Q: The target is nucleoside diphosphate-linked moiety X motif 19, from Formicidae.

Target sequence: MKAWQDAATLILAARHGQSCGRALSPAVHNYKLLCLKRHQKSSFMPGLYVFPGGTVDQADADLKWCKHLAAFGLDGDRLACLVPKTSSRPQIYQTKKNELLKEVSLRITAIRETFEECGILICRREKHRDAATGWAEHVSVPKSELRTWQSRVHDDATEFLNLCEKFECYPDLWALHEWRNWLTPTTAYEKRFNTAFYLTCMPHVPHAEYEAKEMEDLKWDTPDKLSSMGITFPPPQQCEIAHLTKIKSIDSLLNVAVKRNEEGAQLFLPVRFRMKDGTIQVLPGDTMYPDEASLVEKQLIDRSDITMSDFQKITAVKNRAEFHDSKVDVIFTDNGEDNCVAFPIPGYSKVAYGDKKTENKS

Starting binder: MKSVKDEILEIAKKFVEEMKEMPLKDAIEELIKELEKKLPKIKDPELRKEVEKLIDDLKGFLKAGADFYAMIIVDTLIVKLEQ

Predicted structure:
Amino acid sequence: MKAWQDAATLILAARHGQSCGRALSPAVHNYKLLCLKRHQKSSFMPGLYVFPGGTVDQADADLKWCKHLAAFGLDGDRLACLVPKTSSRPQIYQTKKNELLKEVSLRITAIRETFEECGILICRREKHRDAATGWAEHVSVPKSELRTWQSRVHDDATEFLNLCEKFECYPDLWALHEWRNWLTPTTAYEKRFNTAFYLTCMPHVPHAEYEAKEMEDLKWDTPDKLSSMGITFPPPQQCEIAHLTKIKSIDSLLNVAVKRNEEGAQLFLPVRFRMKDGTIQVLPGDTMYPDEASLVEKQLIDRSDITMSDFQKITAVKNRAEFHDSKVDVIFTDNGEDNCVAFPIPGYSKVAYGDKKTENKS
Amino acid sequence: MKSVKDEILEIAKKFVEEMKEMPLKDAIEELIKELEKKLPKIKDPELRKEVEKLIDDLKGFLKAGADFYAMIIVDTLIVKLEQ
Repeated sequence: MKAWQDAATLILAARHGQSCGRALSPAVHNYKLLCLKRHQKSSFMPGLYVFPGGTVDQADADLKWCKHLAAFGLDGDRLACLVPKTSSRPQIYQTKKNELLKEVSLRITAIRETFEECGILICRREKHRDAATGWAEHVSVPKSELRTWQSRVHDDATEFLNLCEKFECYPDLWALHEWRNWLTPTTAYEKRFNTAFYLTCMPHVPHAEYEAKEMEDLKWDTPDKLSSMGITFPPPQQCEIAHLTKIKSIDSLLNVAVKRNEEGAQLFLPVRFRMKDGTIQVLPGDTMYPDEASLVEKQLIDRSDITMSDFQKITAVKNRAEFHDSKVDVIFTDNGEDNCVAFPIPGYSKVAYGDKKTENKS
Repeated sequence: MKSVKDEILEIAKKFVEEMKEMPLKDAIEELIKELEKKLPKIKDPELRKEVEKLIDDLKGFLKAGADFYAMIIVDTLIVKLEQ
């Protein structure tokens, strides 16, 4: 019996602003990320901003895809090239009998969900060639048909293959780079998800229309803006946005994504630490991450004897999220330096309006 | 007889169990109602201030769609009350 539901998520980055010449400072991102606000009535993370994505559908792994993909030069040997050459693969990538490789089907999930949620069809028309650049392409769906197709695919995932057949295109599988595998903590109160995160770079911001049954807003913004604007993200999105604040160039981001794809996505299962003054989610790579973290057995590490500040002092290499009263601090060590990206918690009680202390002169 | 502090701890632990079985927004609303019922009975000014702040934060989270953070601040309260 499954302890969680499998999902795929797409970190979709698109070039924005002038990247050639000297119009932009090196400290400014030349790309934006796509985020969607989940409808307030959603059964999962209502009202939060998330990257495009959703749960796996059996249609995404259906062998009917094989004939369609082969028509574009993607036979079984070609598709097998998507599998990273590594001795260790997270459980989510274990292919079931009589289904497409997970490396194929999870990418189809991410592409299908991106289309149904925001109308961007990450597909190609040209036959596949080995000399791919790693950049994504998209196919324009005529404006008069777009919302109808989004609705059809939303209601029935088998319609995504029909869409690809109608527009004579195929999912741009090599443009989705394995980025990370997030598994909901064992201490989670709600249904757990095991999510494959892919990263994709587009040369331009495409037209997008969010699907109003599931979403109520759509944003394209830089990692820096997303971290500071006071909107609410789930912890995996916070961590990924925080790390992306340090990668300013989309060309650099693509290079990182290609390299990470060759190595294969790493499993990130946060382990909850209870501290004297708050909660920490500790991630792989942190010095304090336990040697053996169970995927299924509830695991809470009690360090309520010390503060989060004291815990930092005894941690040589950090990779964690600290939950404070008014903010979440994502803390990670990179090249021997500690970085901290703060996410404000919206809705947190502010200093009383009658207190006026913040208006006093220094 | 149970102290008011023990009753608040039980309310917080009940929330943790209920959110496994019902929509998170509904569990938060029930938690707020139960805490508001106990608020007048809290004599300790420090505990009263903490519970008032918790209620305000929970209401703020509901308004902002930040419901996820409710479980974190409730768990922190449980740790504090068990000390």

A: All structures and binding effects here are a model's predictions, not measurements.

Q: The first round is Leu24→Val/Gly60→Trp. These binder residues graze target Glu190 and Gly347, respectively. What happens?

A: Predicted binding is greatly reduced, and no reliable pose emerges. Tryptophan may be too bulky for a site that held only glycine.

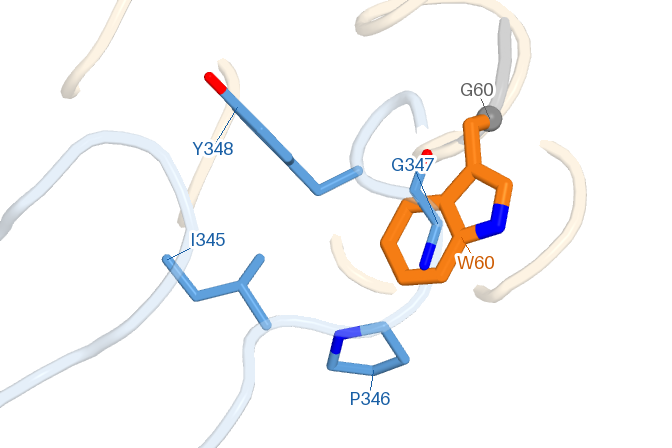
Gly60→Trp, overlaid on the earlier pose near target Pro346, Gly347 and Tyr348, with the old residue gray, the new one orange and the target blue. In every panel, a dashed line is a polar contact in that particular model; only those that persist from model to model count as bonds in the text.

Q: What about Leu24→Ala/Ala64→Arg/Ala66→Leu/Thr76→Asp? Ala64 rests on target Pro346, while the others make only glancing contact.

A: The variant ranks lower than the start. Its placement is uncertain, so contacts cannot explain why.

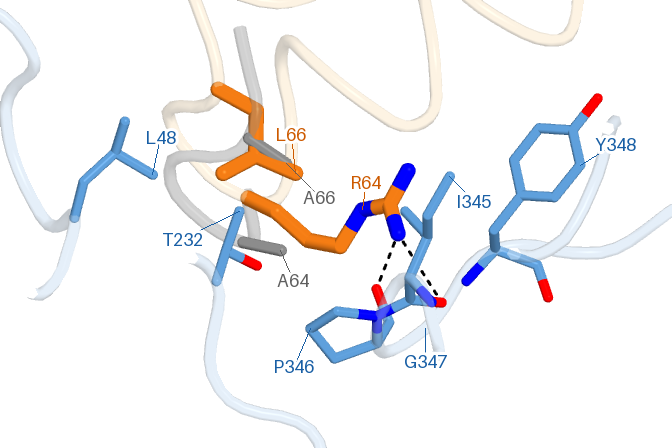
Ala64→Arg and Ala66→Leu near target Thr232, Ile345 and Pro346.

Q: And Ala66→Leu/Gln83→Met? Ala66 brushes target Thr232 and Pro346, and Gln83 brushes target Ser304.

A: Predicted binding is reduced, again without a dependable pose. Leu66 recurs from the previous round, hinting at limited room there.

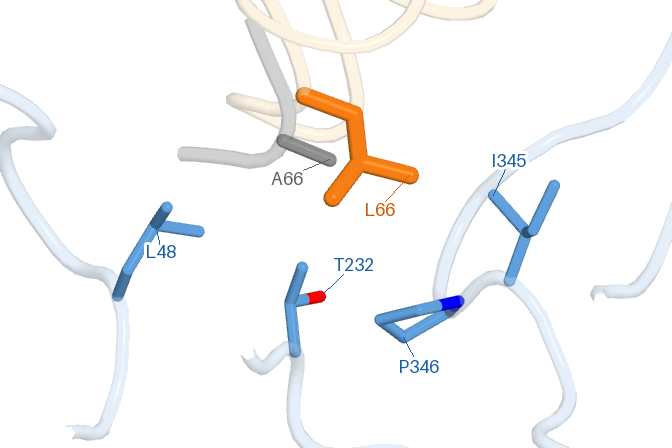
Ala66→Leu beside target Leu48, Thr232 and Pro346.

Q: Next is Leu24→Val/Lys53→Gln/Ala64→Pro. Lys53 hydrogen-bonds to target Tyr348, and Ala64 meets target Pro346.

A: This is predicted to destabilize the complex severely. The pose is unresolved, but proline could distort the binder's third helix.

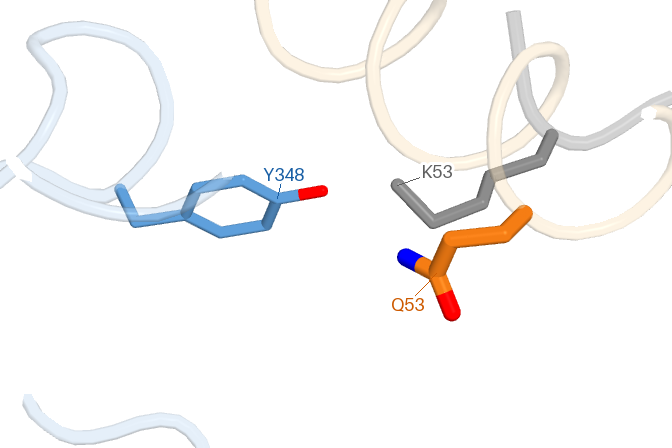
Lys53→Gln beside target Tyr348.

Q: How does Lys53→Ile/Gly60→Glu/Phe61→Tyr/Phe68→Trp fare? Phe61 lies against target Ile345, Gly347 and Tyr348, and Phe68 against target Pro235.

A: It ranks lower, with no trustworthy pose. Isoleucine cannot make lysine's side-chain hydrogen bond, and the larger rings may fit poorly.

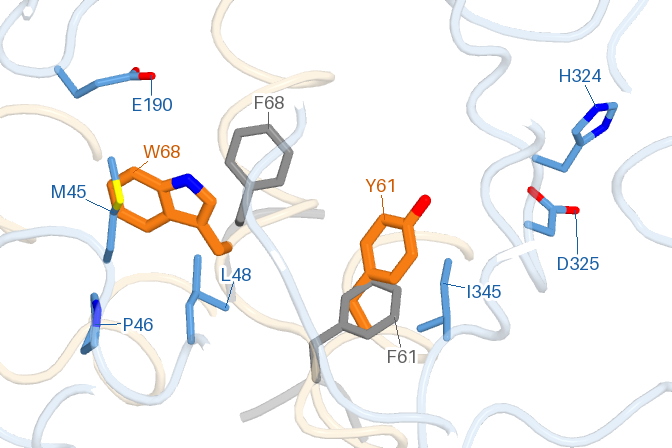
Phe68→Trp and Phe61→Tyr, with target Leu48, Glu190 and Ile345.

Q: And Lys25→Glu/Phe68→Ala? Lys25 has no persistent target contact, whereas Phe68 covers target Pro235.

A: Predicted binding is sharply reduced, and the binder cannot be placed reliably. Losing the ring's nonpolar surface is a plausible cause, though the charge reversal could also matter.

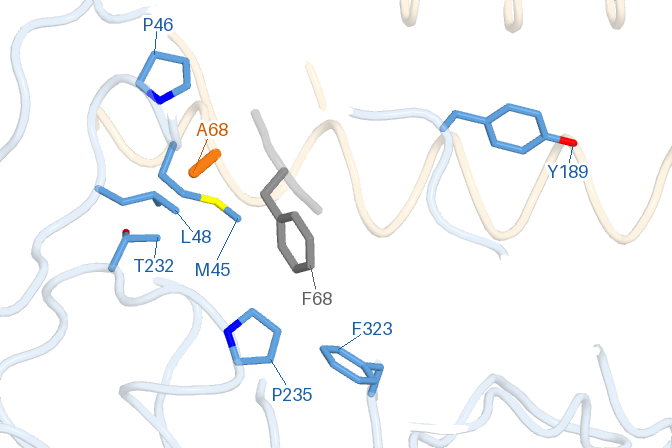
Phe68→Ala near target Leu48, Thr232 and Pro235.

Q: What of Met19→Ile/Asp57→Glu/Gly60→Glu/Ala66→Pro? Met19 touches target Tyr189, while Asp57 leans on target Tyr348 and hydrogen-bonds to the backbone of target Ser349.

A: It ranks far lower and gives no clear pose. Glu57 may be too long for that bond, but any of the substitutions could contribute.

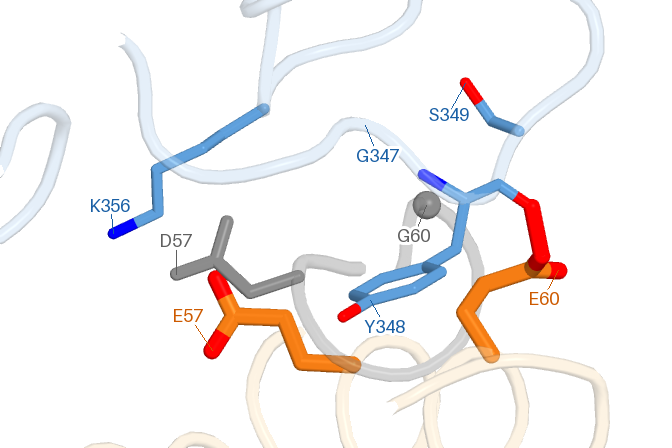
Asp57→Glu and Gly60→Glu beside target Gly347, Tyr348 and Ser349.

Q: Then comes Val16→Glu/Ile72→Tyr. Val16 has no lasting target contact, and Ile72 sits against target Phe323.

A: Predicted binding is greatly improved, making this the running best. Tyr72 keeps target Phe323, reaches target Arg272 and Thr279, and hydrogen-bonds to target Gln281. Binder Lys53 and Thr76 also settle against target Tyr348 and Asp277, respectively. A ring with a polar tip seems to suit this mixed surface, although Glu16, still off the interface, may help indirectly.

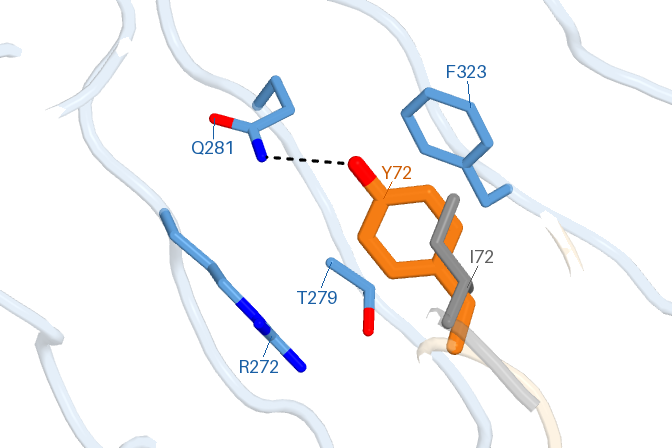
Ile72→Tyr among target Arg272, Thr279, Gln281 and Phe323.

Q: On that background, what does Lys49→Gln/Asp57→Asn/Ala64→His/Tyr69→His do? Lys49 skims target Tyr353. Tyr69 hydrogen-bonds to target Gln238 and contacts target Phe323, Val328 and Ile345.

A: The set is predicted to stabilize the complex and becomes the running best. His69 keeps target Phe323 and Ile345 but now hydrogen-bonds to the backbone of target His324 and Asp325. Asn57 preserves aspartate's contacts, His64 adds target Gly347, Gln49 grazes target Ala352, and binder Ile73 meets target Asp325. The new backbone bonds may help, though no substitution is tested alone.

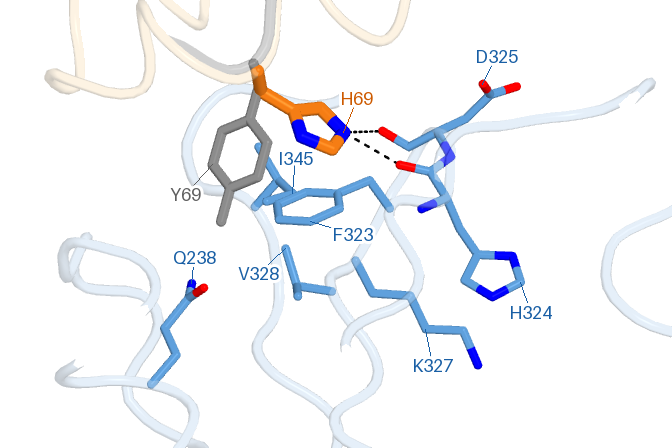
Tyr69→His near target Gln238, Phe323, His324 and Asp325.

Q: What about Leu24→Ile/Ala66→Met/Asp75→Asn? Leu24 grazes target Tyr189, Ala66 rests on target Pro346, and Asp75 forms salt bridges with target Arg272 and Arg274.

A: Predicted binding is heavily reduced. Neutral Asn75 only brushes the arginines, and binder His69 loses its bond to target Asp325. Met66 adds target Thr232 and Ile345, and Ile24 skims target Glu190. The lost charge pairing probably outweighs any extra packing.

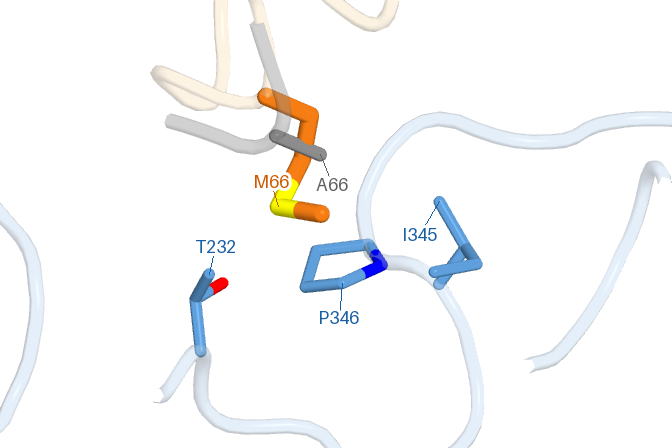
Ala66→Met against target Thr232, Ile345 and Pro346.

Q: And Asn57→Gly/Tyr72→Ile? Asn57 holds target Tyr348 and Ser349, while Tyr72 spans target Arg272, Thr279, Gln281 and Phe323.

A: This ranks far below the running best. Gly57 loses the backbone bond, and Ile72 retains only target Thr279 and Phe323. Binder Lys53's bond to target Tyr348 and Ala66's contact with target Pro346 also disappear. Both helices seem to lose their grip.

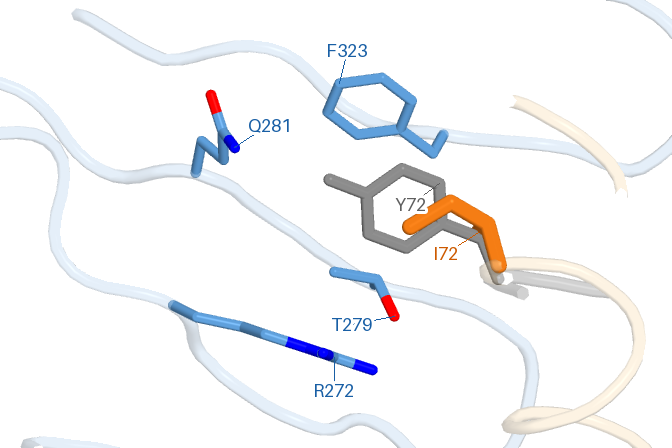
Tyr72→Ile, with target Arg272, Thr279, Gln281 and Phe323.

Q: Next is Asp56→Lys/His64→Asn/Met71→Pro. Asp56 touches target Ala352 and hydrogen-bonds to the backbone of target Tyr353. His64 meets target Pro346 and Gly347, and Met71 meets target Tyr189.

A: Predicted binding is improved, and this becomes the running best. Lys56 shifts to target Ser349, while Asn64 and Pro71 keep their predecessors' partners. With a hydrogen bond lost and proline placed in a helix, the contacts do not explain the gain.

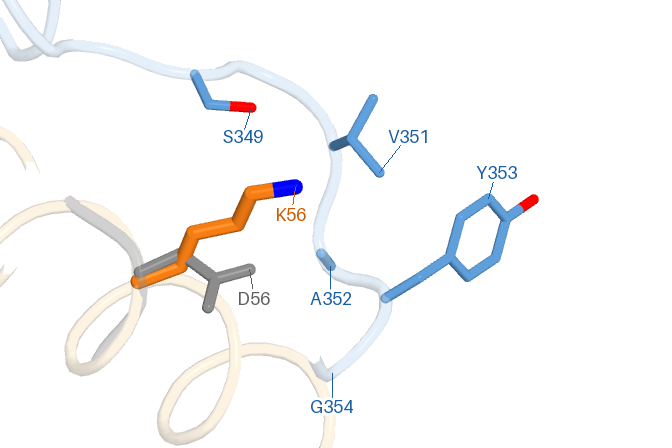
Asp56→Lys near target Ser349, Ala352 and Tyr353.

Q: How about Glu52→Leu/Phe61→Gln/Tyr72→Trp/Asp75→Asn? Glu52 grazes target Ala352, and the rest are central contacts, with Tyr72 now on target Thr279 and Phe323.

A: They are predicted to destabilize the complex greatly, and the pose changes. Trp72 moves to a patch around target Leu48 and Pro235, Gln61 hydrogen-bonds to target Glu190, and Leu52 and Asn75 lack stable contacts. Altering several anchors together probably undoes the original fit.

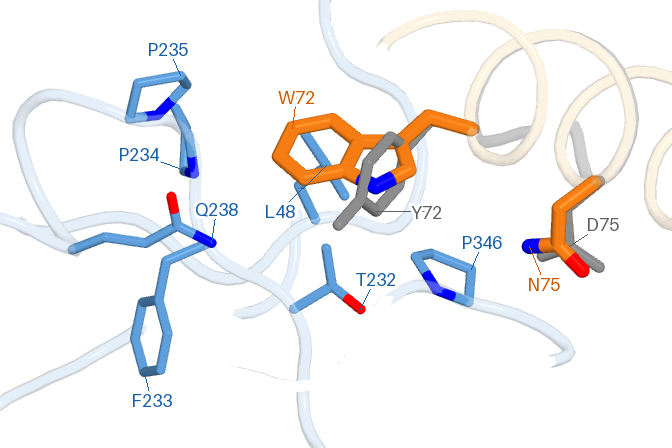
Tyr72→Trp and Asp75→Asn, with the old binder overlaid on the new pose near target Leu48, Thr232 and Pro235.

Q: And Met19→Phe/Gly60→Phe? Met19 contacts target Tyr189, and Gly60 skims target Pro346 and Gly347.

A: The pair ranks much lower. Phe19 keeps target Tyr189, and Phe60 presses on target Gly347, but binder Phe61 loses target Gly347 and Tyr348. Binder Lys53 trades target Lys350 for a salt bridge with target Asp325. Bulk at position 60 may push the target loop away from Phe61.

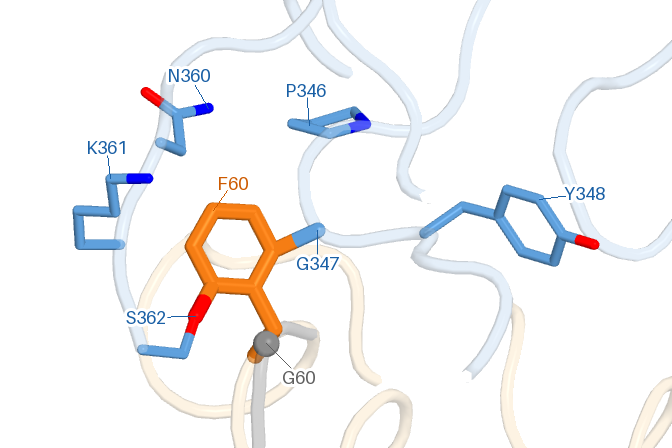
Gly60→Phe beside target Pro346, Gly347 and Tyr348.

Q: What does Asn57→Gln/Ile73→Gln do? Asn57 bonds to the backbone of target Ser349, and Ile73 lies against target Asp325.

A: Predicted binding is reduced. Gln73 gains a backbone bond to target His324, among other new contacts. Gln57 keeps target Tyr348 but loses its bond, and binder Lys53 and Lys56 let go of target Lys350 and Ser349, respectively. As with glutamate, the longer side chain at 57 may be a poor fit.

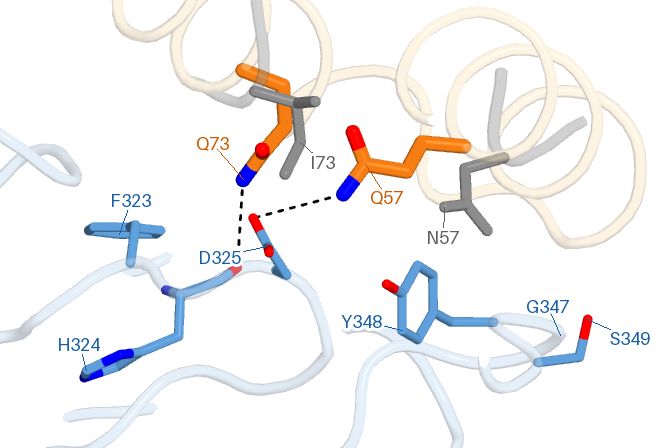
Asn57→Gln and Ile73→Gln, with target His324, Asp325, Tyr348 and Ser349.

Q: And Gln49→Lys/Phe61→Leu/His69→Tyr? Gln49 touches target Ala352, Phe61 covers target Ile345, Gly347 and Tyr348, and His69 bonds to the backbone of target His324 and Asp325.

A: The variant ranks lower. Lys49 loses contact, Leu61 only skims the loop, and Tyr69 exchanges the backbone bonds for one to target Gln238. Binder Ile73 also leaves target Asp325. Thinner packing and lost backbone bonds could both contribute.

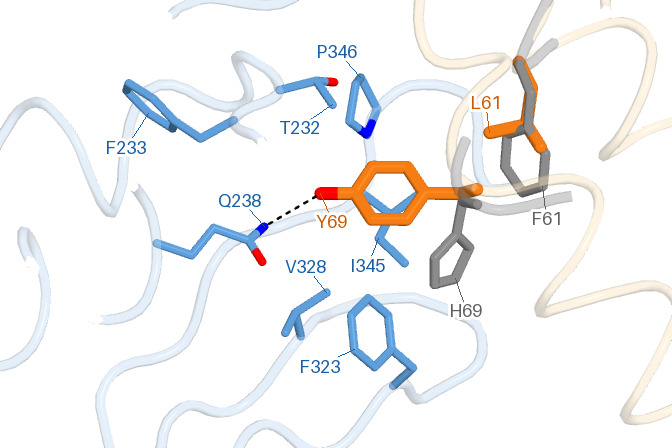
His69→Tyr and Phe61→Leu near target Gln238, Phe323 and Ile345.

Q: Which design is best overall?

A: The one carrying Val16→Glu/Lys49→Gln/Asp56→Lys/Asp57→Asn/Ala64→Asn/Tyr69→His/Met71→Pro/Ile72→Tyr. It ranks far higher than the start, with a confidently predicted interface.

Final binder: MKSVKDEILEIAKKFEEEMKEMPLKDAIEELIKELEKKLPKIKDPELRQEVEKLIKNLKGFLKNGADFHAPYIVDTLIVKLEQ

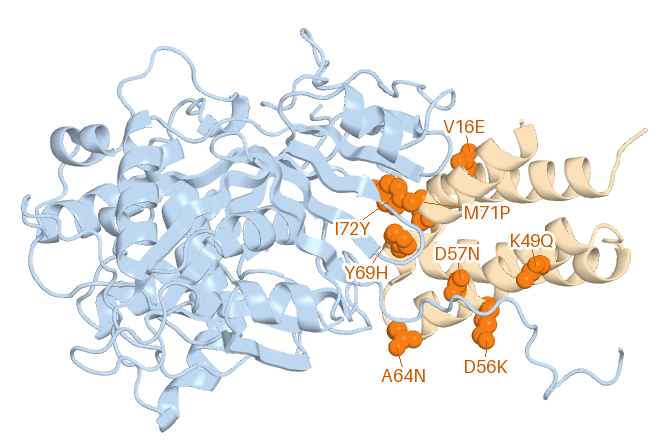
The final complex, with the target pale blue, the binder pale orange and the side chains that differ from the start as orange spheres.

Q: What does this target want from a binder?

A: The predictions favor two gripping helices, though grouped substitutions make each preference an inference. On the binder's third helix, Lys53 bonds to target Tyr348, a short polar residue at 57 bonds to the backbone of target Ser349, and Phe61 covers the loop around target Gly347.

On the fourth helix, they favor Phe68 against target Leu48, Thr232 and Pro235, His69 bonding to the backbone of target His324 and Asp325, Tyr72 over target Thr279 and Phe323, and a negative charge at 75 facing target Arg272 and Arg274.

They disfavor replacing the small binder residues Gly60 and Ala66, lengthening or removing the side chain at 57, swapping out Phe61 or Phe68, and neutralizing Asp75.